# Side-chain changes in a minibinder against an SCO family protein

A tryptophan, one helical turn beyond a pair of arginines, is the landmark of this site on an SCO family protein from Pseudomonadota. The binder is an 86-residue miniprotein. Nothing here is measured in a laboratory: the structures are predicted, and each effect is judged from a computed assessment of the interface.

Target sequence: MALTSEAARRLDIAAAPRVLPDVPLYDQTSAKLQLSDYRGAPVVLEFIYTTCPDVCLTLGTAFERLDAVLPPGVPLLSLSFDPADGPRRLGWFANRHGAEAPHWRVAGVEDPKARAALLERAGVVVIPDGAGGFVHNAGLYLIDGKGRLSRVFDPEDTNGVLDALLFIEG

Starting binder: MTKQEAFEKIKNSLVEYNKNNGIDLTEDELLEVLDERRDSISGPEFTFDEDILYEIEARFTRKDGSYFWYHFSVSKDGEVTVEKDN

Predicted complex (target, then binder):
């Protein structure tokens, strides 16, 4: 049975979870934090940019569904890869979807090199579209309590995320 | 109003804002930051606020390495607003 490159990536991640680099973040409230501040519990991560019309609406809707059912100890993080997304744009995305810090942060990465390293490690491919937007491989990313990317799911597969959390909870 | 026309209004507003609020950068440095972000201007179809026709957010880094964000918007009435992000 043939696998797509994305399917192979997801199998590799599940078989050998990847420690993500610690990176400095800023969120929709202008709060500063480190990605490593989430260690100690699972976190569900998605990669977005605030001016994305279609894919990021799907991702935001998925997080709305997860926010409604996840326990308070499992936060959500919508992480922007667009260097033009400052706290105001992050706030607009947050307001559109009802995201409230600290449970659901909408954040950017302060340092461009740190952002690039994180995207590379997570296997997130971002291609500028030439019109101020991007094409990227959308997904829901499950990070375990040790800061390791352990699973990737399709943007609408919130049930898969919830099922996986049953096995990850310690 | 086109994206190019809006961007020029935003640049002019940054220059005027800086005269009154003191950003630790030269006018040329400020404008260079905005020019590097030209492609990130949003609108008219995709702004998060229906009263905003175009908007752009840019980060300005001081000589000591500290930084701040400013948001620039052009309303449907043509008014430019400059706001420091919280």
């Amino acid at each position: 049975m043939a696998l797509t490159s994305e399917a192979a990536r997801r199998l590799d991640i599940a078989a050998a979870p990847r420690v993500l680099p610690d990176v400095p973040l800023y969120d929709q409230t202008s709060a500063k934090l480190q990605l490593s501040d989430y260690r100690g519990a699972p976190v569900v991560l998605e990669f977005i940019y605030t001016t994305c019309p279609d894919v990021c609406l799907t991702l935001g809707t998925a997080f709305e569904r997860l926010d409604a059912v996840l326990p308070p100890g499992v936060p959500l993080l919508s992480l922007s890869f667009d260097p033009a997304d400052g706290p105001r744009r992050l706030g607009w995305f947050a307001n559109r979807h009802g995201a409230e810090a600290p449970h659901w942060r909408v954040a950017g990465v302060e340092d461009p090199k740190a952002r690039a390293a994180l995207l590379e490690r997570a296997g997130v491919v971002v291609i500028p579209d030439g019109a101020g937007g991007f094409v990227h491989n959308a997904g829901l990313y499950l990070i375990d309590g040790k800061g390791r990317l352990s699973r990737v799911f399709d943007p609408e597969d919130t049930n898969g995320v919830l099922d996986a959390l049953l096995f990850i909870e310690g | 109003m086109t994206k190019q026309e809006a961007f020029e209004k935003i640049k002019n507003s940054l220059v005027e804002y800086n005269k009154n609020n003191g950003i630790d950068l030269t006018e040329d440095e400020l404008l260079e930051v905005l020019d590097e972000r030209r492609d990130s201007i949003s609108g008219p179809e995709f702004t998060f606020d229906e009263d905003i026709l175009y908007e752009i957010e840019a980060r300005f880094t001081r000589k000591d390495g500290s930084y701040f964000w400013y948001h620039f918007s052009v309303s449907k009435d043509g008014e430019v607003t400059v706001e420091k992000d919280n």

In the starting model, the binder's strands face the target helix carrying P87, R88, R89 and W92, along with the loop before it. A binder loop containing F46, F48 and I52 reaches the target's P53 and W92. Each round mutates the baseline, meaning the best design so far, and is compared with it.

## Round 1: I to K at position 52

Changing I to K at position 52 lowers predicted affinity. The binder's I52 lies in a loop and packs against the target's W92, whereas the lysine finds no stable partner. The binder's E55 also loses its salt bridge to target R89. A branched hydrocarbon probably suits the indole better than a flexible, charged chain does, and the isoleucine stays.

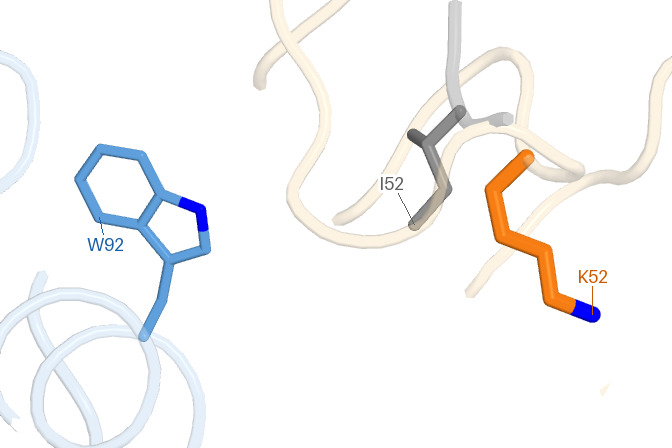
I to K at position 52 beside target W92, with the old side chain in gray, the new one in orange and target residues in blue. Only one of the repeated predictions is pictured each time, with dashes for its possible hydrogen bonds; a bond that most other predictions lack is treated as absent in the text.

## Round 2: F to M at position 46

The mutation of F to M at position 46 is disfavored by the calculation. In the binder loop, F46 rests on the target's P53, while methionine lies against T51 and W92 instead. New polar contacts form with the target's arginines, but the binder's E55 loses its salt bridge to R89 and its Y67 loses a hydrogen bond to E110. Aromatic rings stack well on proline, so F46, which is retained, may help set the binder's position.

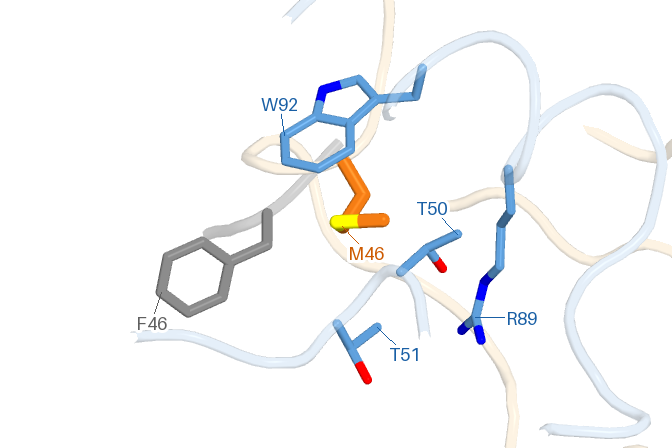
F to M at position 46 with target T50, T51, R89 and W92, the old binder superimposed on the new pose.

## Round 3: I to A at position 41

With I to A at position 41, the binder is predicted to bind much worse. Its loop residue I41 only grazes the target's R89, yet the alanine variant cannot be placed with confidence. So slight a contact does not explain the loss; the isoleucine may support the binder's own structure. The baseline is unchanged.

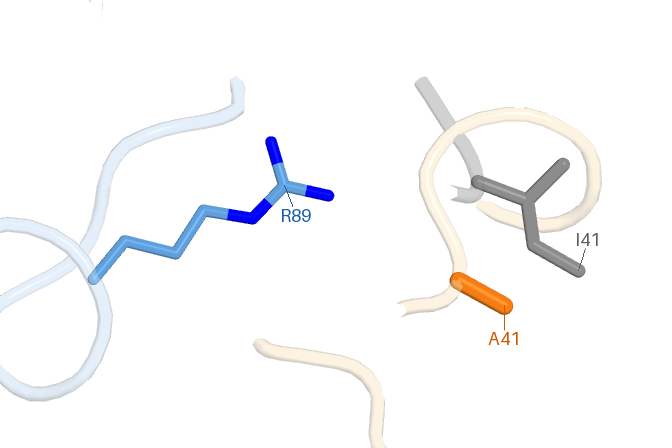
I to A at position 41, near target R89.

## Round 4: E to D at position 55

For E to D at position 55, the predicted effect is strongly positive. On the binder's first strand, E55 forms a salt bridge with the target's R89 and packs against W92. Aspartate preserves both interactions, and its backbone now hydrogen-bonds to R89 as well. Being one methylene shorter, it may let the strand settle closer to the arginine without giving up the charge pair. This variant becomes the baseline.

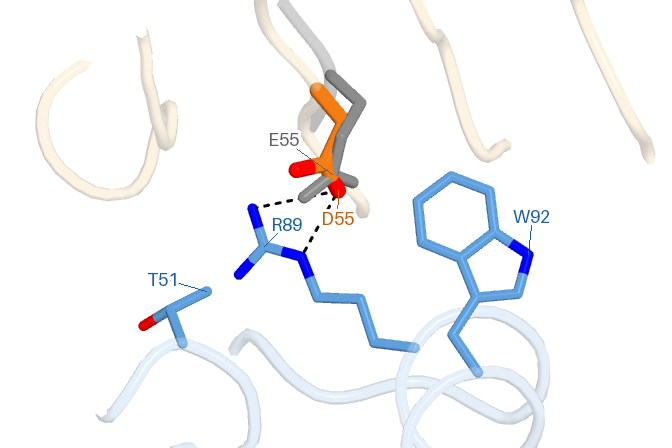
E to D at position 55, with target T51, R89 and W92.

## Round 5: H to Y at position 71

Predicted affinity is much lower after H to Y at position 71. On the binder's second strand, H71 touches the target's R88 and W92; the tyrosine lies against P87 and R88 and leaves W92. Around R88, the binder's E57 trades a hydrogen bond to the backbone for a salt bridge, and its E83 loses a salt bridge. In this setting, the larger ring seems to disturb the arrangement around the arginine. The mutation is not kept.

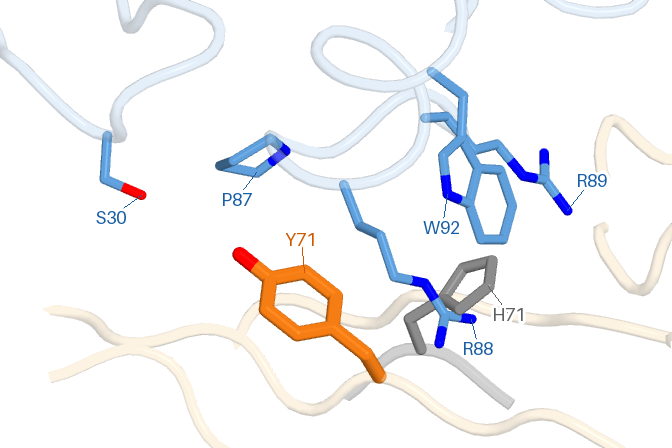
H to Y at position 71, with target S30, P87, R88, R89 and W92.

## Round 6: H to D at position 71

The predicted effect of H to D at position 71 is negative. Aspartate touches the target's R88 without forming a salt bridge, and the histidine's contact with W92 is gone. The binder's E83 again loses its pairing with R88, and F46 leaves target P53. A small acid apparently cannot span the arginine and tryptophan, so the baseline keeps H71.

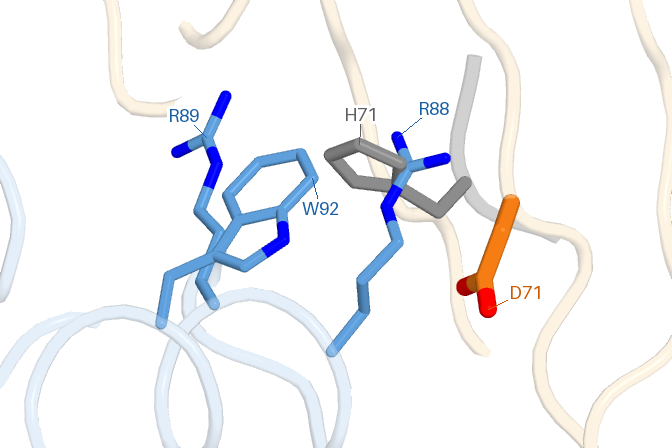
H to D at position 71, with target R88, R89 and W92.

## Round 7: T to S at position 47 and D to I at position 85

Together, T to S at position 47 and D to I at position 85 are favored by the calculation. Neither threonine nor serine at binder loop position 47 makes a lasting target contact. On the third strand, the binder's D85 hydrogen-bonds to the target's S30 and touches P87; isoleucine gives up that bond and packs against both P87 and R88. Nonpolar contact with the proline ring and the arginine's aliphatic stem could explain the gain, but neither mutation is tested alone. Both enter the baseline.

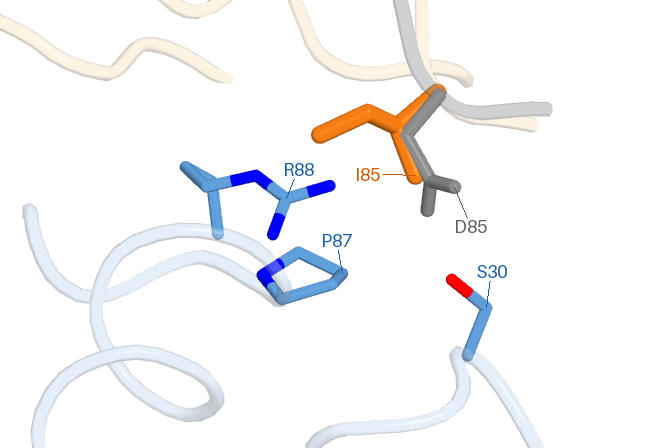
D to I at binder position 85, with target S30, P87 and R88.

## Round 8: Y to F at position 67

The variant with Y to F at position 67 is predicted to bind worse. From the second strand, the binder's Y67 packs against the target's K32 and E110 and hydrogen-bonds to E110. Phenylalanine retains only the packing on E110, and the binder's nearby W69 loses contact with target D85. The side chains differ only by a hydroxyl, which likely anchors the ring at this polar patch. Tyrosine remains.

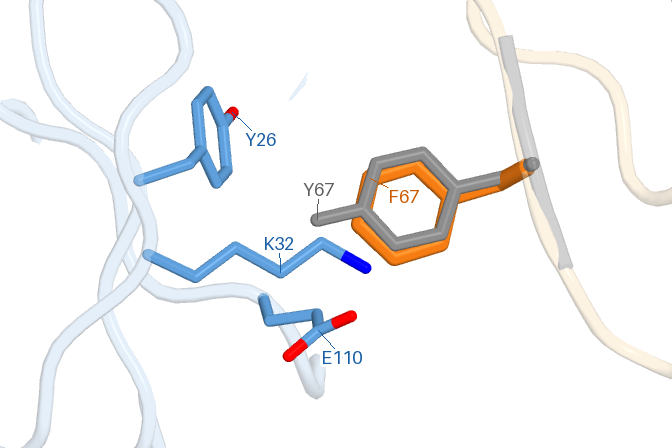
Y to F at position 67, with target Y26, K32 and E110.

## Round 9: I to D at position 56

I to D at position 56 is strongly disfavored by the calculation. The binder's I56, on the first strand, has only marginal contact with the target's R89, and the aspartate variant yields no reliable complex. Strand side chains alternate in direction, so with D55 and E57 facing the target, I56 probably points into the binder's core, where a charge would be costly. The mutation is dropped.

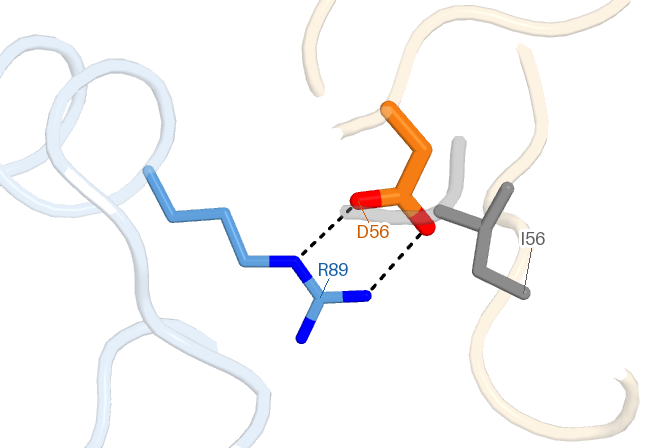
I to D at position 56, near target R89.

## Round 10: H to Y at position 71

On the present baseline, H to Y at position 71 raises predicted affinity. Like the histidine, the tyrosine packs against the target's R88, but it hydrogen-bonds to W92 where histidine simply touches it. The binder's D49 also takes up contact with W92 as D55 releases it.

This mutation is strongly disfavored in round 5, and the baselines differ only at positions 47 and 85. One possibility is that I85, lying against the target's P87 and R88, steers the tyrosine toward W92. Y71 is carried forward.

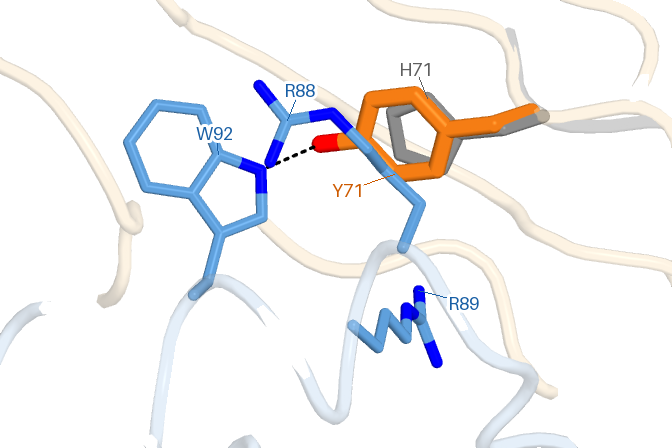
H to Y at position 71, with target R88, R89 and W92.

## Round 11: I to L at position 41 and I to Y at position 56

Combining I to L at position 41 with I to Y at position 56 has a strongly negative predicted effect. Both binder positions merely brush the target's R89, before and after. The losses appear at the binder's F48, which comes away from target T50, T51 and R89. Altered packing inside the binder may displace this loop, though the two mutations cannot be told apart. Neither is kept.

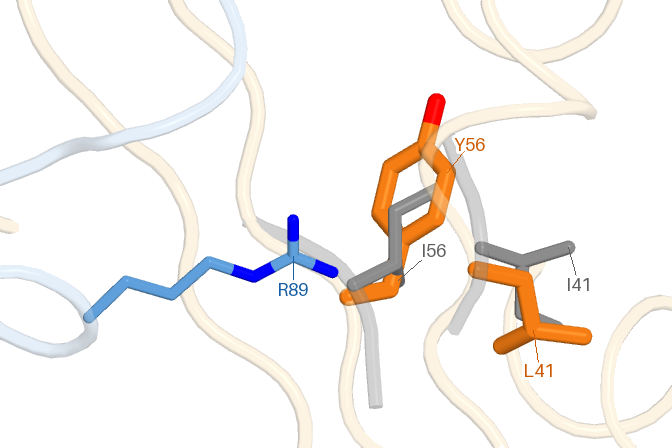
I to L at position 41 and I to Y at position 56, near target R89.

## Round 12: F to D at position 46

F to D at position 46 gives much lower predicted affinity. The binder's F46 covers the target's T51 and P53, while aspartate reaches only T51. Along the same loop, F48 loses target T51 and R89, and I52 loses W92. As with methionine, the proline contact disappears, which suggests that the aromatic ring helps seat the whole loop. The baseline stands.

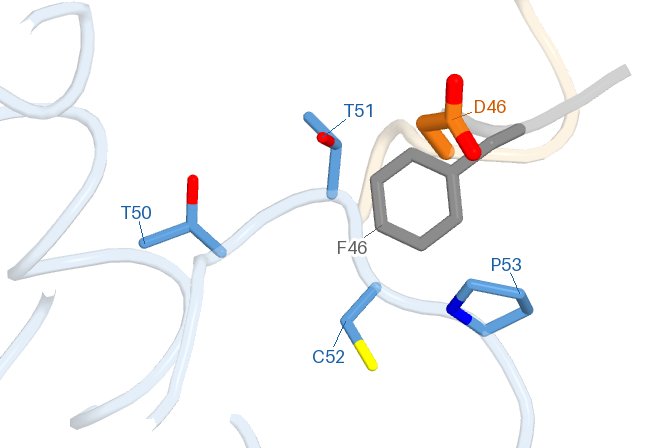
F to D at position 46, with target T50, T51, C52 and P53.

## Round 13: D to L at position 49

The calculation strongly disfavors D to L at position 49. The binder's loop residue D49 lies against the target's W92, but leucine makes no persistent target contact. Although the binder's Y71 gains packing on W92, its F48 loses T50, T51 and R89. Aspartate often stabilizes turns by bonding to nearby backbone, and it may shape the loop that presents F48. D49 is retained.

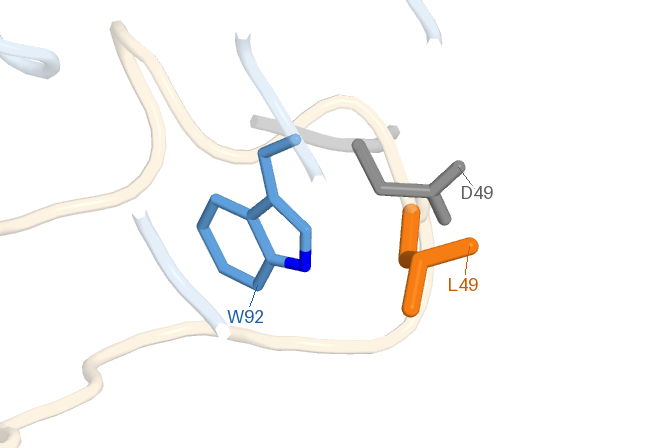
D to L at position 49, beside target W92.

## Round 14: D to Q at position 55 and W to K at position 69

A design carrying D to Q at position 55 and W to K at position 69 is predicted to bind far worse. In the baseline, the binder's D55 pairs with target R89, and W69 on the second strand packs against target Y26, D85, G86 and P87. The variant has no dependable placement from which to read contacts. Removing the negative charge or the broad ring could each be responsible, and both mutations are discarded.

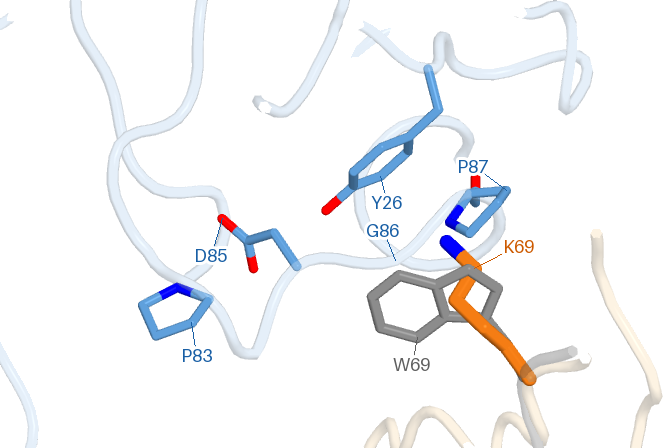
W to K at position 69 with target Y26, P83, D85, G86 and P87, the variant superimposed on the earlier design's pose.

## Round 15: D to F at position 49

After D to F at position 49, predicted affinity falls sharply. Phenylalanine touches the target's W92, as aspartate does, but its neighbors in the binder loop suffer: F46 loses P53, F48 loses T51 and I52 loses W92. Together with the leucine result, this suggests that loop shape matters more here than added hydrophobic surface. The aspartate stays.

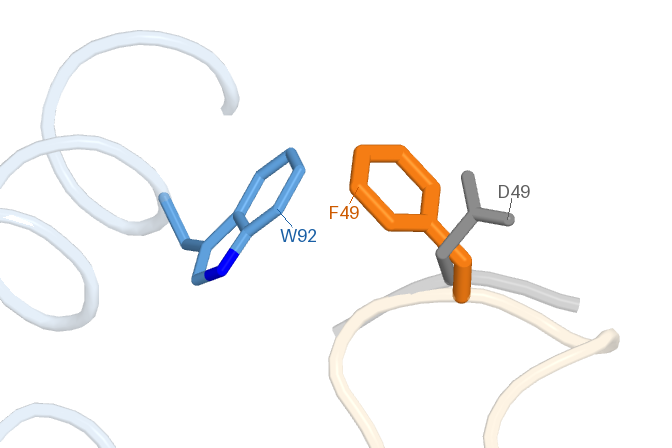
D to F at position 49, beside target W92.

## Round 16: W to Q at position 69

W to Q at position 69 has a large negative predicted effect. The binder's indole spreads over the target's Y26, D85, G86 and P87, and with glutamine the complex cannot be modelled confidently. A narrow, polar side chain probably cannot replace a flat ring against this tyrosine, glycine and proline surface. Losing W69 alone could therefore account for round 14, leaving the effect of Q55 unresolved. The tryptophan is kept.

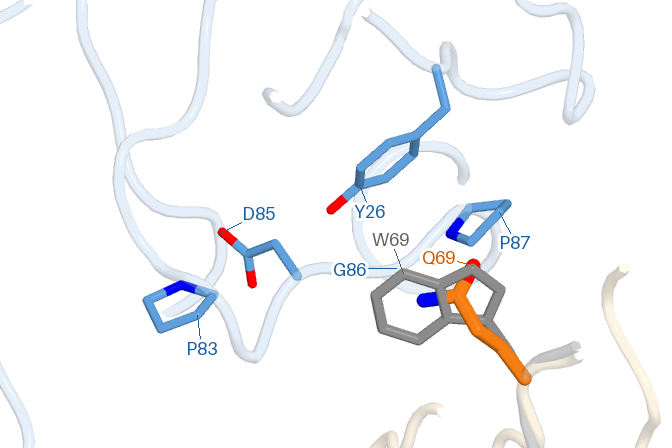
W to Q at position 69 with target Y26, P83, D85, G86 and P87, the variant superimposed on the earlier design's pose.

## The resulting design

The best design overall is the baseline from round 10. It carries T to S at position 47, E to D at position 55, H to Y at position 71 and D to I at position 85. Its interface is modelled with confidence, and it is predicted to bind far better than the starting binder.

Final binder: MTKQEAFEKIKNSLVEYNKNNGIDLTEDELLEVLDERRDSISGPEFSFDEDILYDIEARFTRKDGSYFWYYFSVSKDGEVTVEKIN

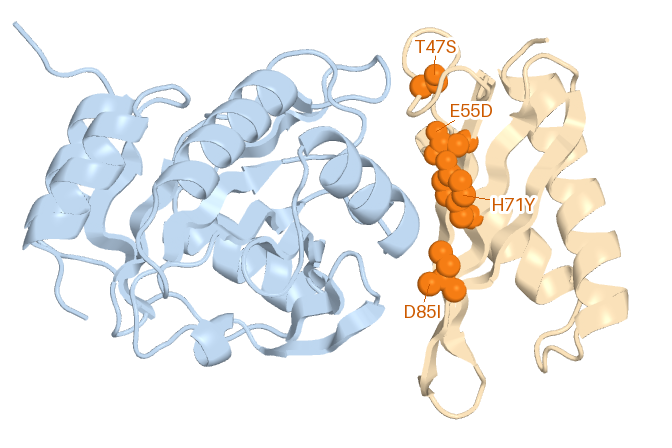
The final complex, with the target in pale blue, the binder in pale orange and the side chains that differ from the start as orange spheres.

## What the predictions favor against this target

The predictions favor acids facing the target's arginines. The binder's short D55 pairs with R89 and its E83 with R88, while E57 hydrogen-bonds to the backbone of G86, R88 and R89. The contacts of E57 and E83 come from the models and are not tested by mutation.

Around these, the calculation prefers rings and branched side chains. Binder W69 covers the target's Y26, G86 and P87, F46 rests on P53, and I52 packs against W92, as does the untested F48. Binder Y67 offers a hydroxyl to target E110. Tyrosine at position 71 reaches W92 and is favored only in the background containing S47 and I85, the latter packing on P87 and R88.

The predictions argue against replacing the rings at binder positions 46 and 69, removing the hydroxyl at 67, and placing lysine at 52, aspartate at 71 or a large hydrophobic residue at 49. They also favor leaving I41 and I56 intact, since these appear to support the interface while making little contact with the target themselves.